# Shaping a minibinder against a SiaC family protein

A methionine, greasy and flexible, lies among acidic and polar neighbors on a helix of our target, a SiaC family regulatory phosphoprotein domain-containing protein from unclassified Candidatus Cloacimonadota. The binder is a 65-residue miniprotein with two helices joined by a loop. Every structure and binding effect here is a model's plausible estimate, and none has been measured.

Target sequence, possibly a single domain: MEPYILTATKYTPYIELDLNMGTLKIIGDSYPENALELYQPLFTKIDVYFAEKIQILDIYLQIDYLNTSSSKMLIDFFTKLSEYFDKGNQISAIWKYPEDDEDYREQCMMFLEEAHFPYQLVGSAY

Starting binder: QVETELEKALERIARKYEKLLKIAALNQKSGKFGGKKEFKKELEAVVKFAIEDLEEALEAAEKKQ

Backbone model:
């Protein structure tokens, strides 16, 4: 089973889904022309992953900007992850953000505040 | 009861789109992506998504008849 990998562009993040390890990484800015085209294949693979048995997914996010369509996709994704978590799956997330950006920290919290799964929001000097 | 479930769905939609409007405002404030033309596109996307979510909520409520 090979990882699902999308390389970063100026407008889209690096995405790595490794279902053997149970890890998801999304790194970079997200303002695609069509967020559904970008994210739907990823979300479909994750839906299949959780469909058969209790699974582990550890999520790493390092995203410094999301346009509104990406934000909508991510909010819906976290809602779905919370549903999977409620069914007994082991899901966790770490979101690393630029430590000097308090407005963006507030934005990150808007995504995470209703999550049922454990998460950490980490300021860093990157 | 159906009324309570639809009310819950509408409340979730309201919270989601309040967040999306705040995110759009923070993005505009940051200046990281585009000017007025891009901000208008972001607001139009919010409206489009809200309509889609409302239609789904109404459709789901109708299926419980």
């Amino acid at each position: 089973m090979e990882p699902y990998i999308l390389t970063a562009t100026k407008y889209t993040p690096y995405i790595e889904l490794d279902l053997n390890m149970g890890t998801l990484k999304i790194i970079g800015d997200s303002y695609p022309e069509n967020a559904l085209e970008l994210y739907q294949p990823l979300f479909t693979k994750i839906d299949v992953y959780f469909a058969e048995k209790i699974q582990i997914l550890d999520i790493y996010l390092q995203i410094d900007y999301l346009n509104t369509s990406s934000s909508k996709m991510l909010i819906d994704f976290f809602t779905k992850l919370s549903e999977y978590f409620d069914k007994g799956n082991q899901i966790s997330a770490i979101w690393k953000y630029p430590e000097d950006d308090e407005d963006y920290r507030e934005q990150c919290m808007m995504f995470l505040e209703e999550a049922h799964f454990p998460y950490q929001l980490v300021g860093s000097a990157y | 009861q159906v009324e309570t479930e639809l009310e819950k769905a509408l409340e979730r939609i309201a919270r989601k789109y309040e967040k999306l409007l705040k995110i759009a405002a923070l993005n505009q404030k940051s200046g990281k992506f585009g000017g007025k033309k891009e901000f208008k596109k972001e607001l139009e996307a919010v409206v489009k998504f809200a309509i889609e979510d409302l239609e789904e909520a109404l459709e789901a409520a109708e299926k419980k008849q």

That methionine is the target's Met110. The binder's first helix runs past it and the target's Ile75, its loop reaches the target's Tyr31 and Tyr65, and its second helix meets the target's Thr68 and Lys72. All edits are in the binder. Each mutant is built from and compared with the current lead, initially the starting design.

## Mutant 1

With p.Arg15Gln + p.Leu20Lys, predicted binding is sharply reduced. Binder Arg15 forms a salt bridge with target Glu114, while binder Leu20 rests against target Ser71, Lys72 and Ile75. The mutant cannot be placed reliably, so its contacts are unknown. A lysine pushed toward target Lys72 is a plausible problem, as is the missing arginine.

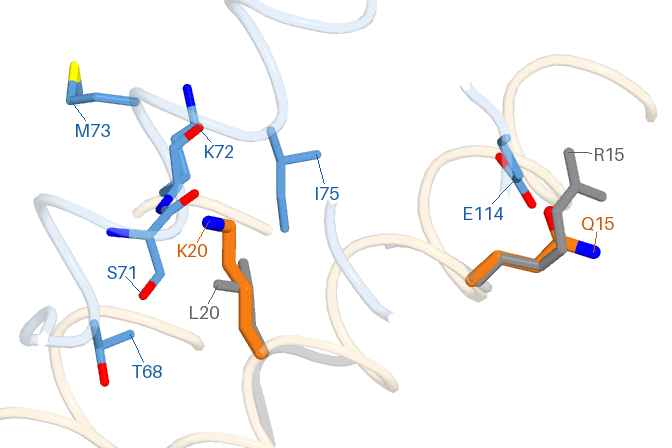
Binder edits p.Leu20Lys + p.Arg15Gln, laid onto the earlier pose near target Lys72, Ile75 and Glu114, with old side chains gray, new ones orange and target residues blue. In every panel, a dashed line is a polar contact in that particular model; some don't hold up in repeat predictions, and the text doesn't count them.

## Mutant 2

The calculation strongly disfavors p.Arg15Met + p.Lys16Arg + p.Lys32Gln. On the first helix, Met15 only grazes target Glu114, though Arg16 keeps the salt bridge to target Asp76. In the loop, Gln32 still touches target Tyr65 but gives up the lysine's links to target Asp29 and the Asp64 backbone. Removing positive charge from an acidic neighborhood may be the cost.

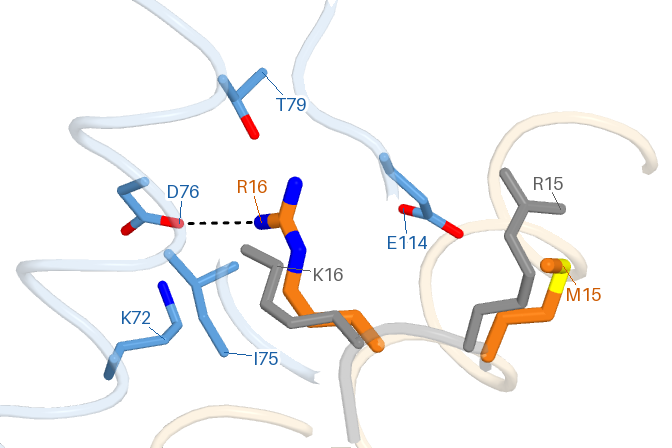
Binder edits p.Lys16Arg + p.Arg15Met beside target Lys72, Asp76 and Glu114.

## Mutant 3

Predicted binding is greatly reduced by p.Lys32Arg + p.Glu42Lys. Binder Arg32 trades the lysine's contacts for a salt bridge with target Asp101. On the second helix, Glu42 hydrogen-bonds to target Thr68, including its backbone, whereas Lys42 leans on target Tyr65 instead. Lysine cannot accept hydrogen bonds as a carboxylate does, which may remove an anchor.

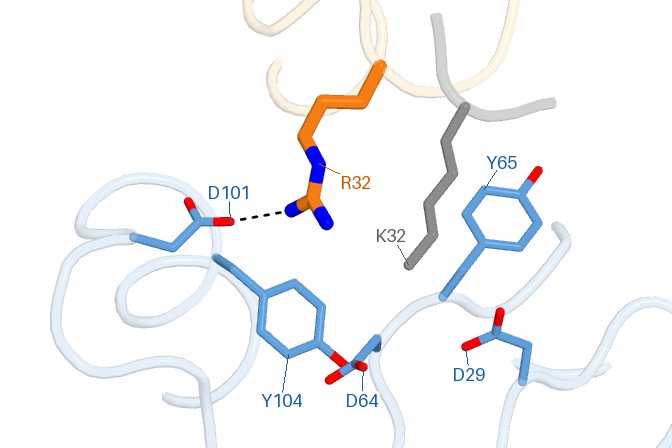
Binder edit p.Lys32Arg among target Asp29, Asp64, Tyr65 and Asp101.

## Mutant 4

The pair p.Leu20Phe + p.Glu42Asp is heavily disfavored by the calculation. Binder Phe20 touches the same target residues as leucine. The shorter Asp42 still reaches the backbone of target Thr68 but loses the hydrogen bond to its side chain. Such modest changes hardly explain so large a drop, though ring bulk or shortened reach could contribute.

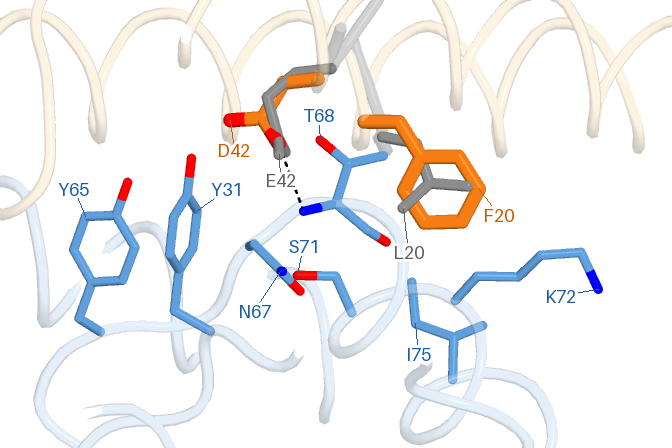
Binder edits p.Leu20Phe + p.Glu42Asp near target Thr68, Ser71, Lys72 and Ile75.

## Mutant 5

For p.Lys19Asp + p.Phe49Tyr, predicted binding is reduced. Binder Lys19 lies along target Met110, hydrogen-bonds to its backbone and pairs with target Glu113 and Glu114. Asp19 loses all this and puts a negative charge near Glu113. Since Tyr49, on the second helix, keeps phenylalanine's contacts with target Ser69 and Lys72, the charge reversal is the likelier cause.

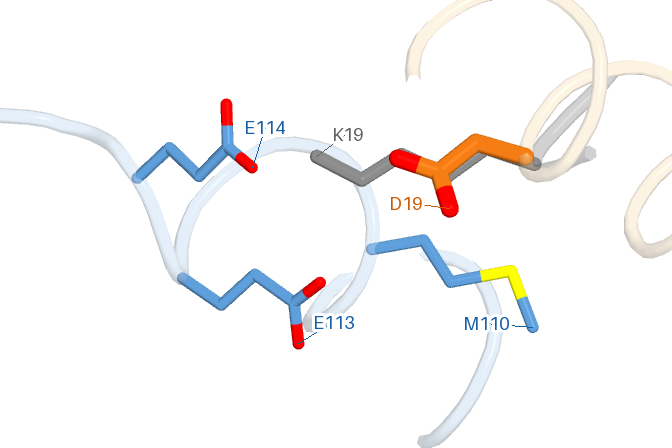
Binder edit p.Lys19Asp facing target Met110, Glu113 and Glu114.

## Mutant 6

The calculation disfavors p.Leu20Val + p.Lys29Tyr + p.Phe49Tyr. The smaller Val20 retains target Lys72 but no longer reaches Ser71 or Ile75. At the end of the binder's first helix, Tyr29 forfeits the lysine's salt bridge to target Asp103. Binder Tyr49 adds a contact with target Met73, but this and gains elsewhere apparently fail to compensate.

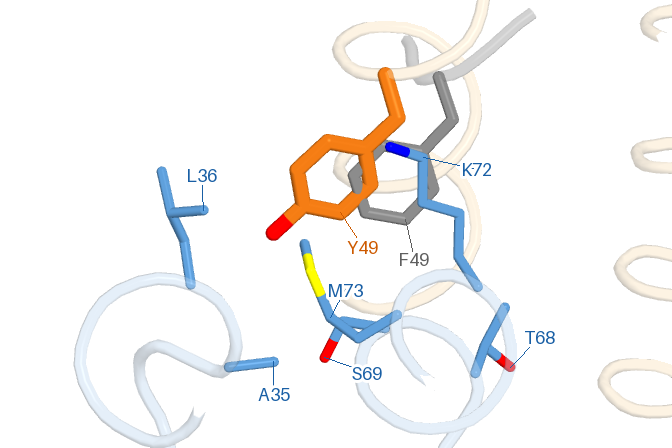
Binder edit p.Phe49Tyr beside target Ser69, Lys72 and Met73.

## Mutant 7

With p.Lys16Glu + p.Ala24Arg, predicted binding is much reduced. Binder Lys16 pairs with target Asp76 while sitting near the like-charged Lys72. Glu16 reverses the arrangement, pairing with Lys72 and crowding Asp76. Binder Arg24, like alanine, scarcely meets target Thr68. The whole binder shifts, suggesting that relieving one repulsion can create another and unsettle the fit.

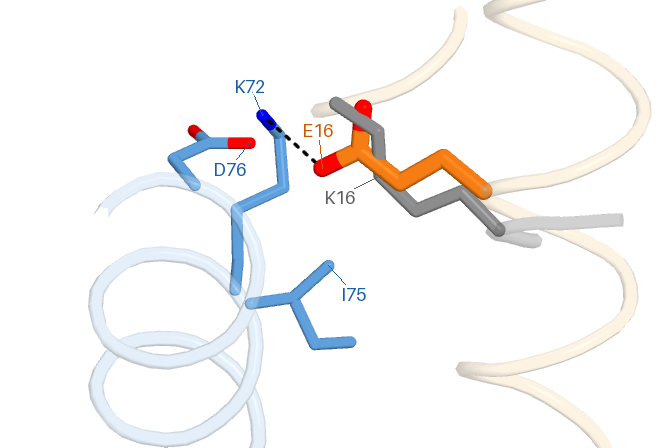
Binder edit p.Lys16Glu near target Lys72, Ile75 and Asp76.

## Mutant 8

The combination p.Arg15Phe + p.Lys16Arg is strongly disfavored by the calculation. Binder Phe15 lies against target Glu114 but cannot form a salt bridge, and Arg16 now merely brushes target Ile75, Asp76 and Thr79. This stretch of helix loses its charge pairing, probably a poor exchange for a ring beside a carboxylate.

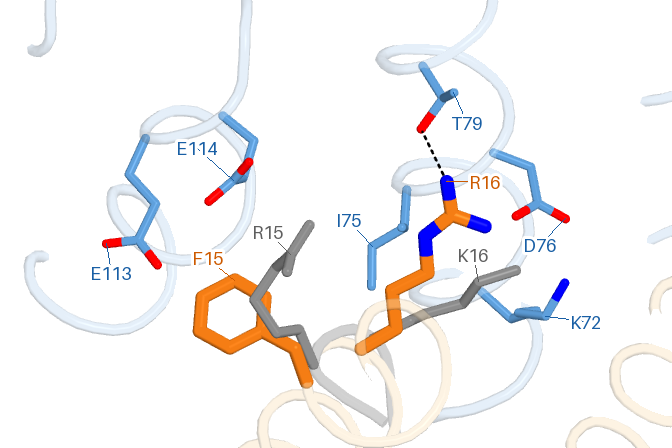
Binder edits p.Lys16Arg + p.Arg15Phe near target Ile75, Asp76, Thr79 and Glu114.

## Mutant 9

With p.Leu26Met + p.Phe33Arg, predicted binding is improved. On the first helix, Met26 keeps leucine's contact with target Gln107 and drops Asp103. In the loop, Arg33 lies against target Tyr31 and Tyr65, as phenylalanine does, and adds a salt bridge to target Asp29. Arginine's flat, charged tip suits rings bordered by an acid, although neither edit is tested alone.

Elsewhere, binder Lys32 gains a bridge to target Asp101, and binder Lys19 gains target Ile75 while releasing Glu114. Both edits carry forward into the current lead.

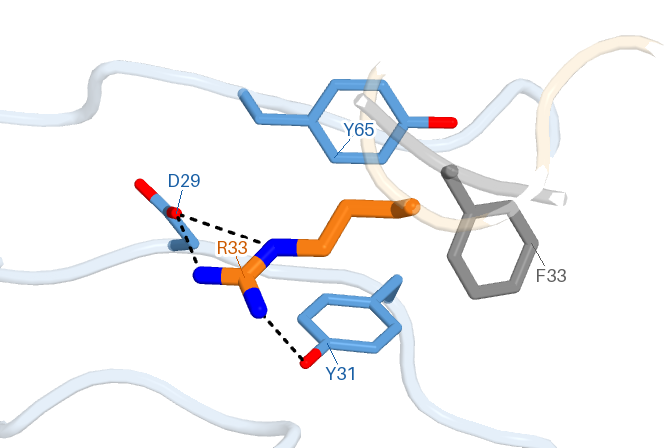
Binder edit p.Phe33Arg with target Asp29, Tyr31 and Tyr65.

## Mutant 10

The calculation heavily disfavors p.Lys19Trp + p.Arg33Tyr + p.Asp53Gln. The edits remove binder Lys19's salt bridge to target Glu113 and binder Arg33's to target Asp29. Binder Asp53, on the second helix, only skims target Lys72 in the current lead. No dependable pose emerges, so blaming lost charge or tryptophan's bulk remains conjecture.

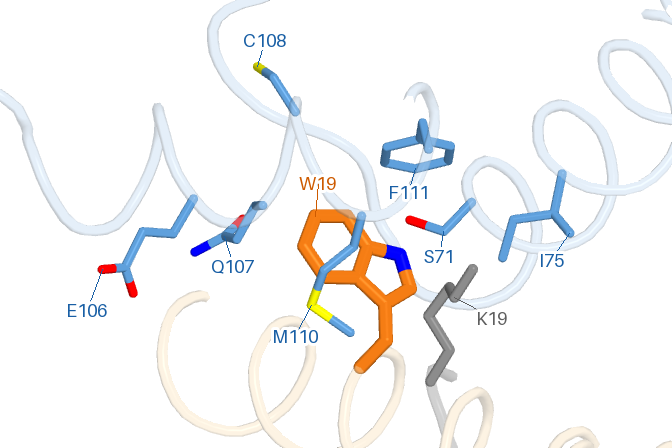
Binder edit p.Lys19Trp near target Ile75, Gln107, Met110 and Phe111.

## Mutant 11

Predicted binding is sharply reduced for p.Tyr17Asp + p.Lys32Gln + p.Phe49Trp. In the current lead, binder Tyr17 grazes target Lys72, binder Phe49 rests on target Ser69 and Lys72, and binder Lys32 pairs with target Asp101. The mutant's placement is too uncertain to read new contacts. Crowding at position 49 and lost loop charge are both possible explanations.

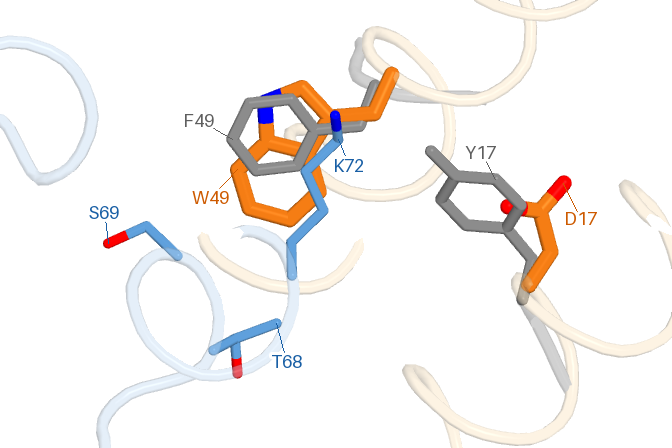
Binder edits p.Phe49Trp + p.Tyr17Asp near target Thr68, Ser69 and Lys72.

## Mutant 12

The swap p.Arg15Lys + p.Lys16Arg is disfavored by the calculation. Binder Arg15's already faint contact with target Glu114 disappears with lysine. Binder Arg16 preserves the bridge to target Asp76 but loses the contact with Ile75. Net charge is the same, so side-chain shape probably matters here too.

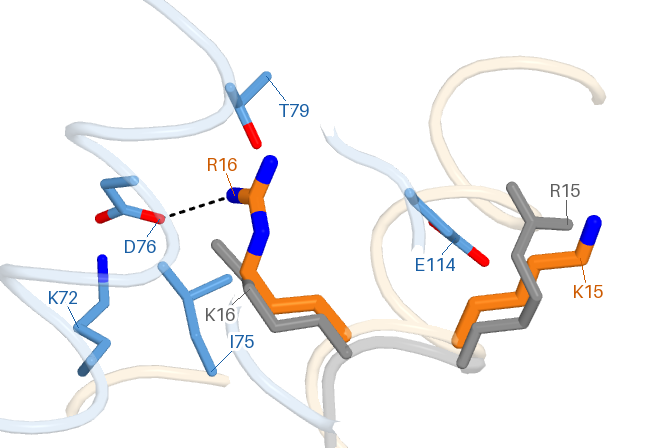
Binder edits p.Lys16Arg + p.Arg15Lys beside target Ile75, Asp76 and Glu114.

## Mutant 13

With p.Lys32Glu + p.Glu42Trp, predicted binding is greatly reduced. Binder Glu32 lets go of target Tyr65 and Asp101, as one might expect of an acid near another acid. Binder Trp42 still hydrogen-bonds to target Thr68 but loses its backbone and the neighboring Asn67. Like lysine and aspartate, it fails to reproduce glutamate's full grip.

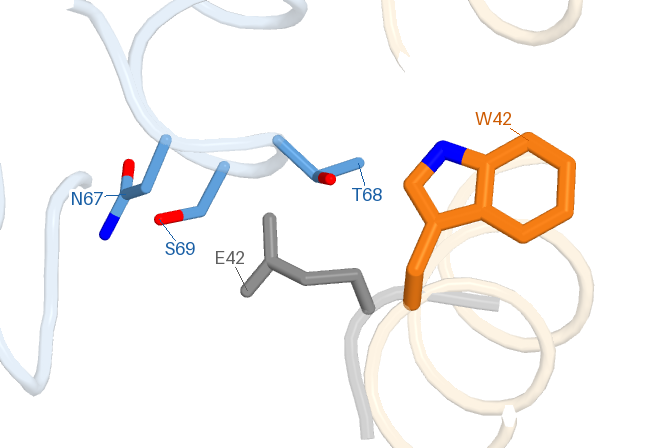
Binder edit p.Glu42Trp with target Asn67, Thr68 and Ser69.

## Mutant 14

The calculation favors p.Ala9Ser + p.Ile23Leu + p.Phe49Leu. Binder position 9 stays clear of the target. On the first helix, Leu23 keeps isoleucine's contacts with target Gln107, Met110 and Phe111 but leaves Ser71. Binder Leu49 meets target Ser69 and Lys72, as phenylalanine does.

Binder Met26 now reaches target Met110, and binder Ala45 takes over from Glu42 in resting against target Thr68. The leucines may let the helices seat better, but no edit can be credited individually. All three join the current lead.

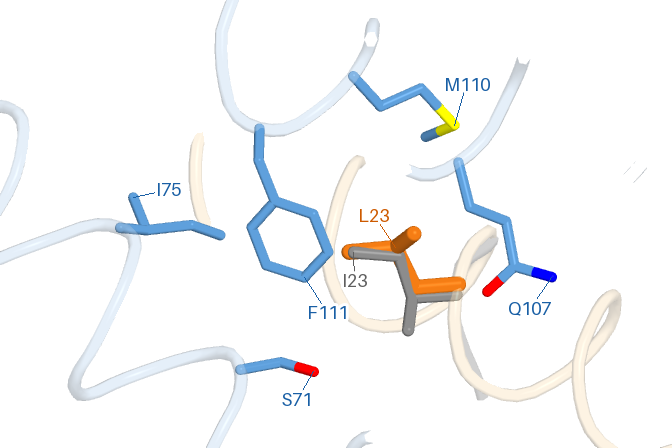
Binder edit p.Ile23Leu among target Ser71, Gln107, Met110 and Phe111.

## Mutant 15

For p.Asn27Asp + p.Glu38Gly, predicted binding is reduced. Binder Asp27 still touches target Tyr65 but loses asparagine's hydrogen bond to the Leu66 backbone, perhaps because it lacks the amide donor. Binder Met26 and Arg33 also slip from target Met110 and Tyr31, respectively. Position 38 has no lasting target contact, though glycine could loosen the binder's second helix.

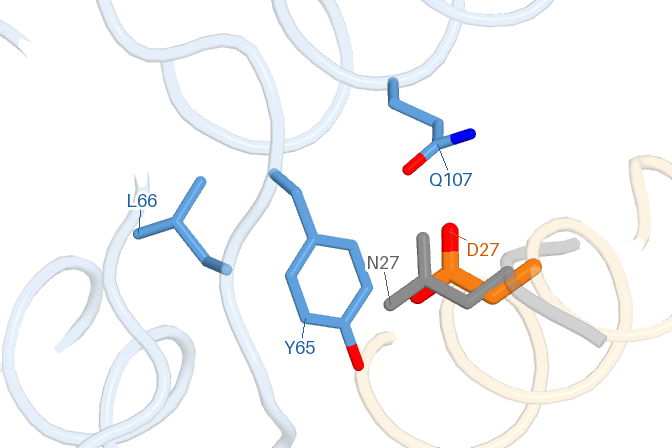
Binder edit p.Asn27Asp near target Tyr65, Leu66 and Gln107.

## Mutant 16

Predicted binding is essentially unchanged by p.Arg33Ile + p.Asp53Glu. Binder Ile33 loses arginine's hydrogen bond and packing with target Tyr31 and only brushes Tyr65. Binder Glu53 loses aspartate's bridge to target Lys72 and remains near Asp76. The contacts do not explain this tolerance, which cautions against giving Arg33 sole credit for mutant 9. The current lead stays.

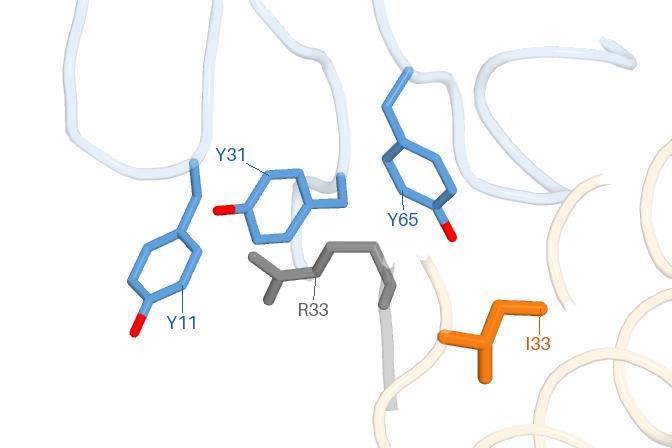
Binder edit p.Arg33Ile beside target Tyr31 and Tyr65.

## Mutant 17

With p.Lys8Asn + p.Ser30Arg + p.Asp53Glu, predicted binding is about the same. Binder position 8 remains away from the target, and Glu53 again gives up the bridge to target Lys72. Unlike serine, binder Arg30 reaches target Tyr104, Asp101 and the Asp64 backbone. Binder Lys32 loses those last two partners, so the arginine seems mostly to take over an existing job. These edits are not retained.

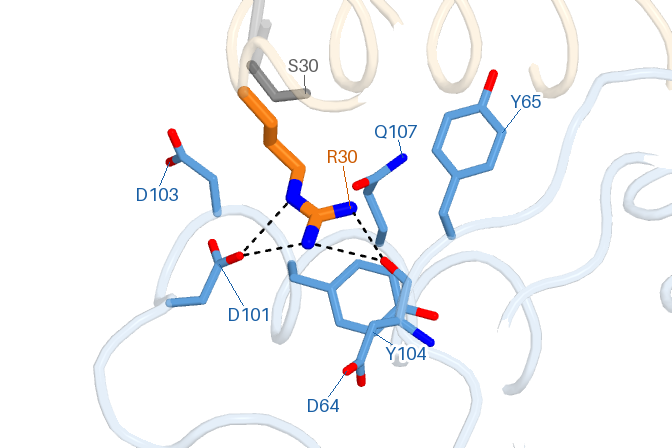
Binder edit p.Ser30Arg near target Asp64, Asp101 and Tyr104.

## What this target wants

The best design is mutant 14, carrying p.Ala9Ser + p.Ile23Leu + p.Leu26Met + p.Phe33Arg + p.Phe49Leu. Its modelled interface is confident, and its predicted binding is improved over the start.

Final binder: QVETELEKSLERIARKYEKLLKLAAMNQKSGKRGGKKEFKKELEAVVKLAIEDLEEALEAAEKKQ

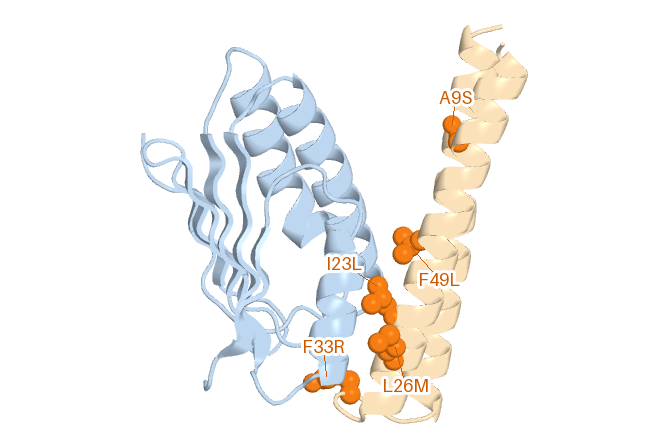
The final complex, with the target pale blue, the binder pale orange and side chains that differ from the start as orange spheres.

Because edits always come in groups, preferences at individual positions are inferences. The predictions favor medium-sized nonpolar side chains at the center: binder Leu20 against target Ile75, Leu23 and Met26 around target Met110, and Leu49 against target Ser69 and Lys72.

Around them, the predictions favor lysines at binder positions 16, 19 and 32, facing target Asp76, Glu113 and Asp101, with arginine retained at 15. They also favor specific hydrogen bonding, from binder Asn27 to the target's Leu66 backbone and from binder Glu42 to target Thr68. Binder positions 33 and 53 appear more forgiving.

The calculation argues against acids in place of those lysines or Asn27, against replacing Leu20 or Glu42 even with similar residues, and against larger rings at position 49.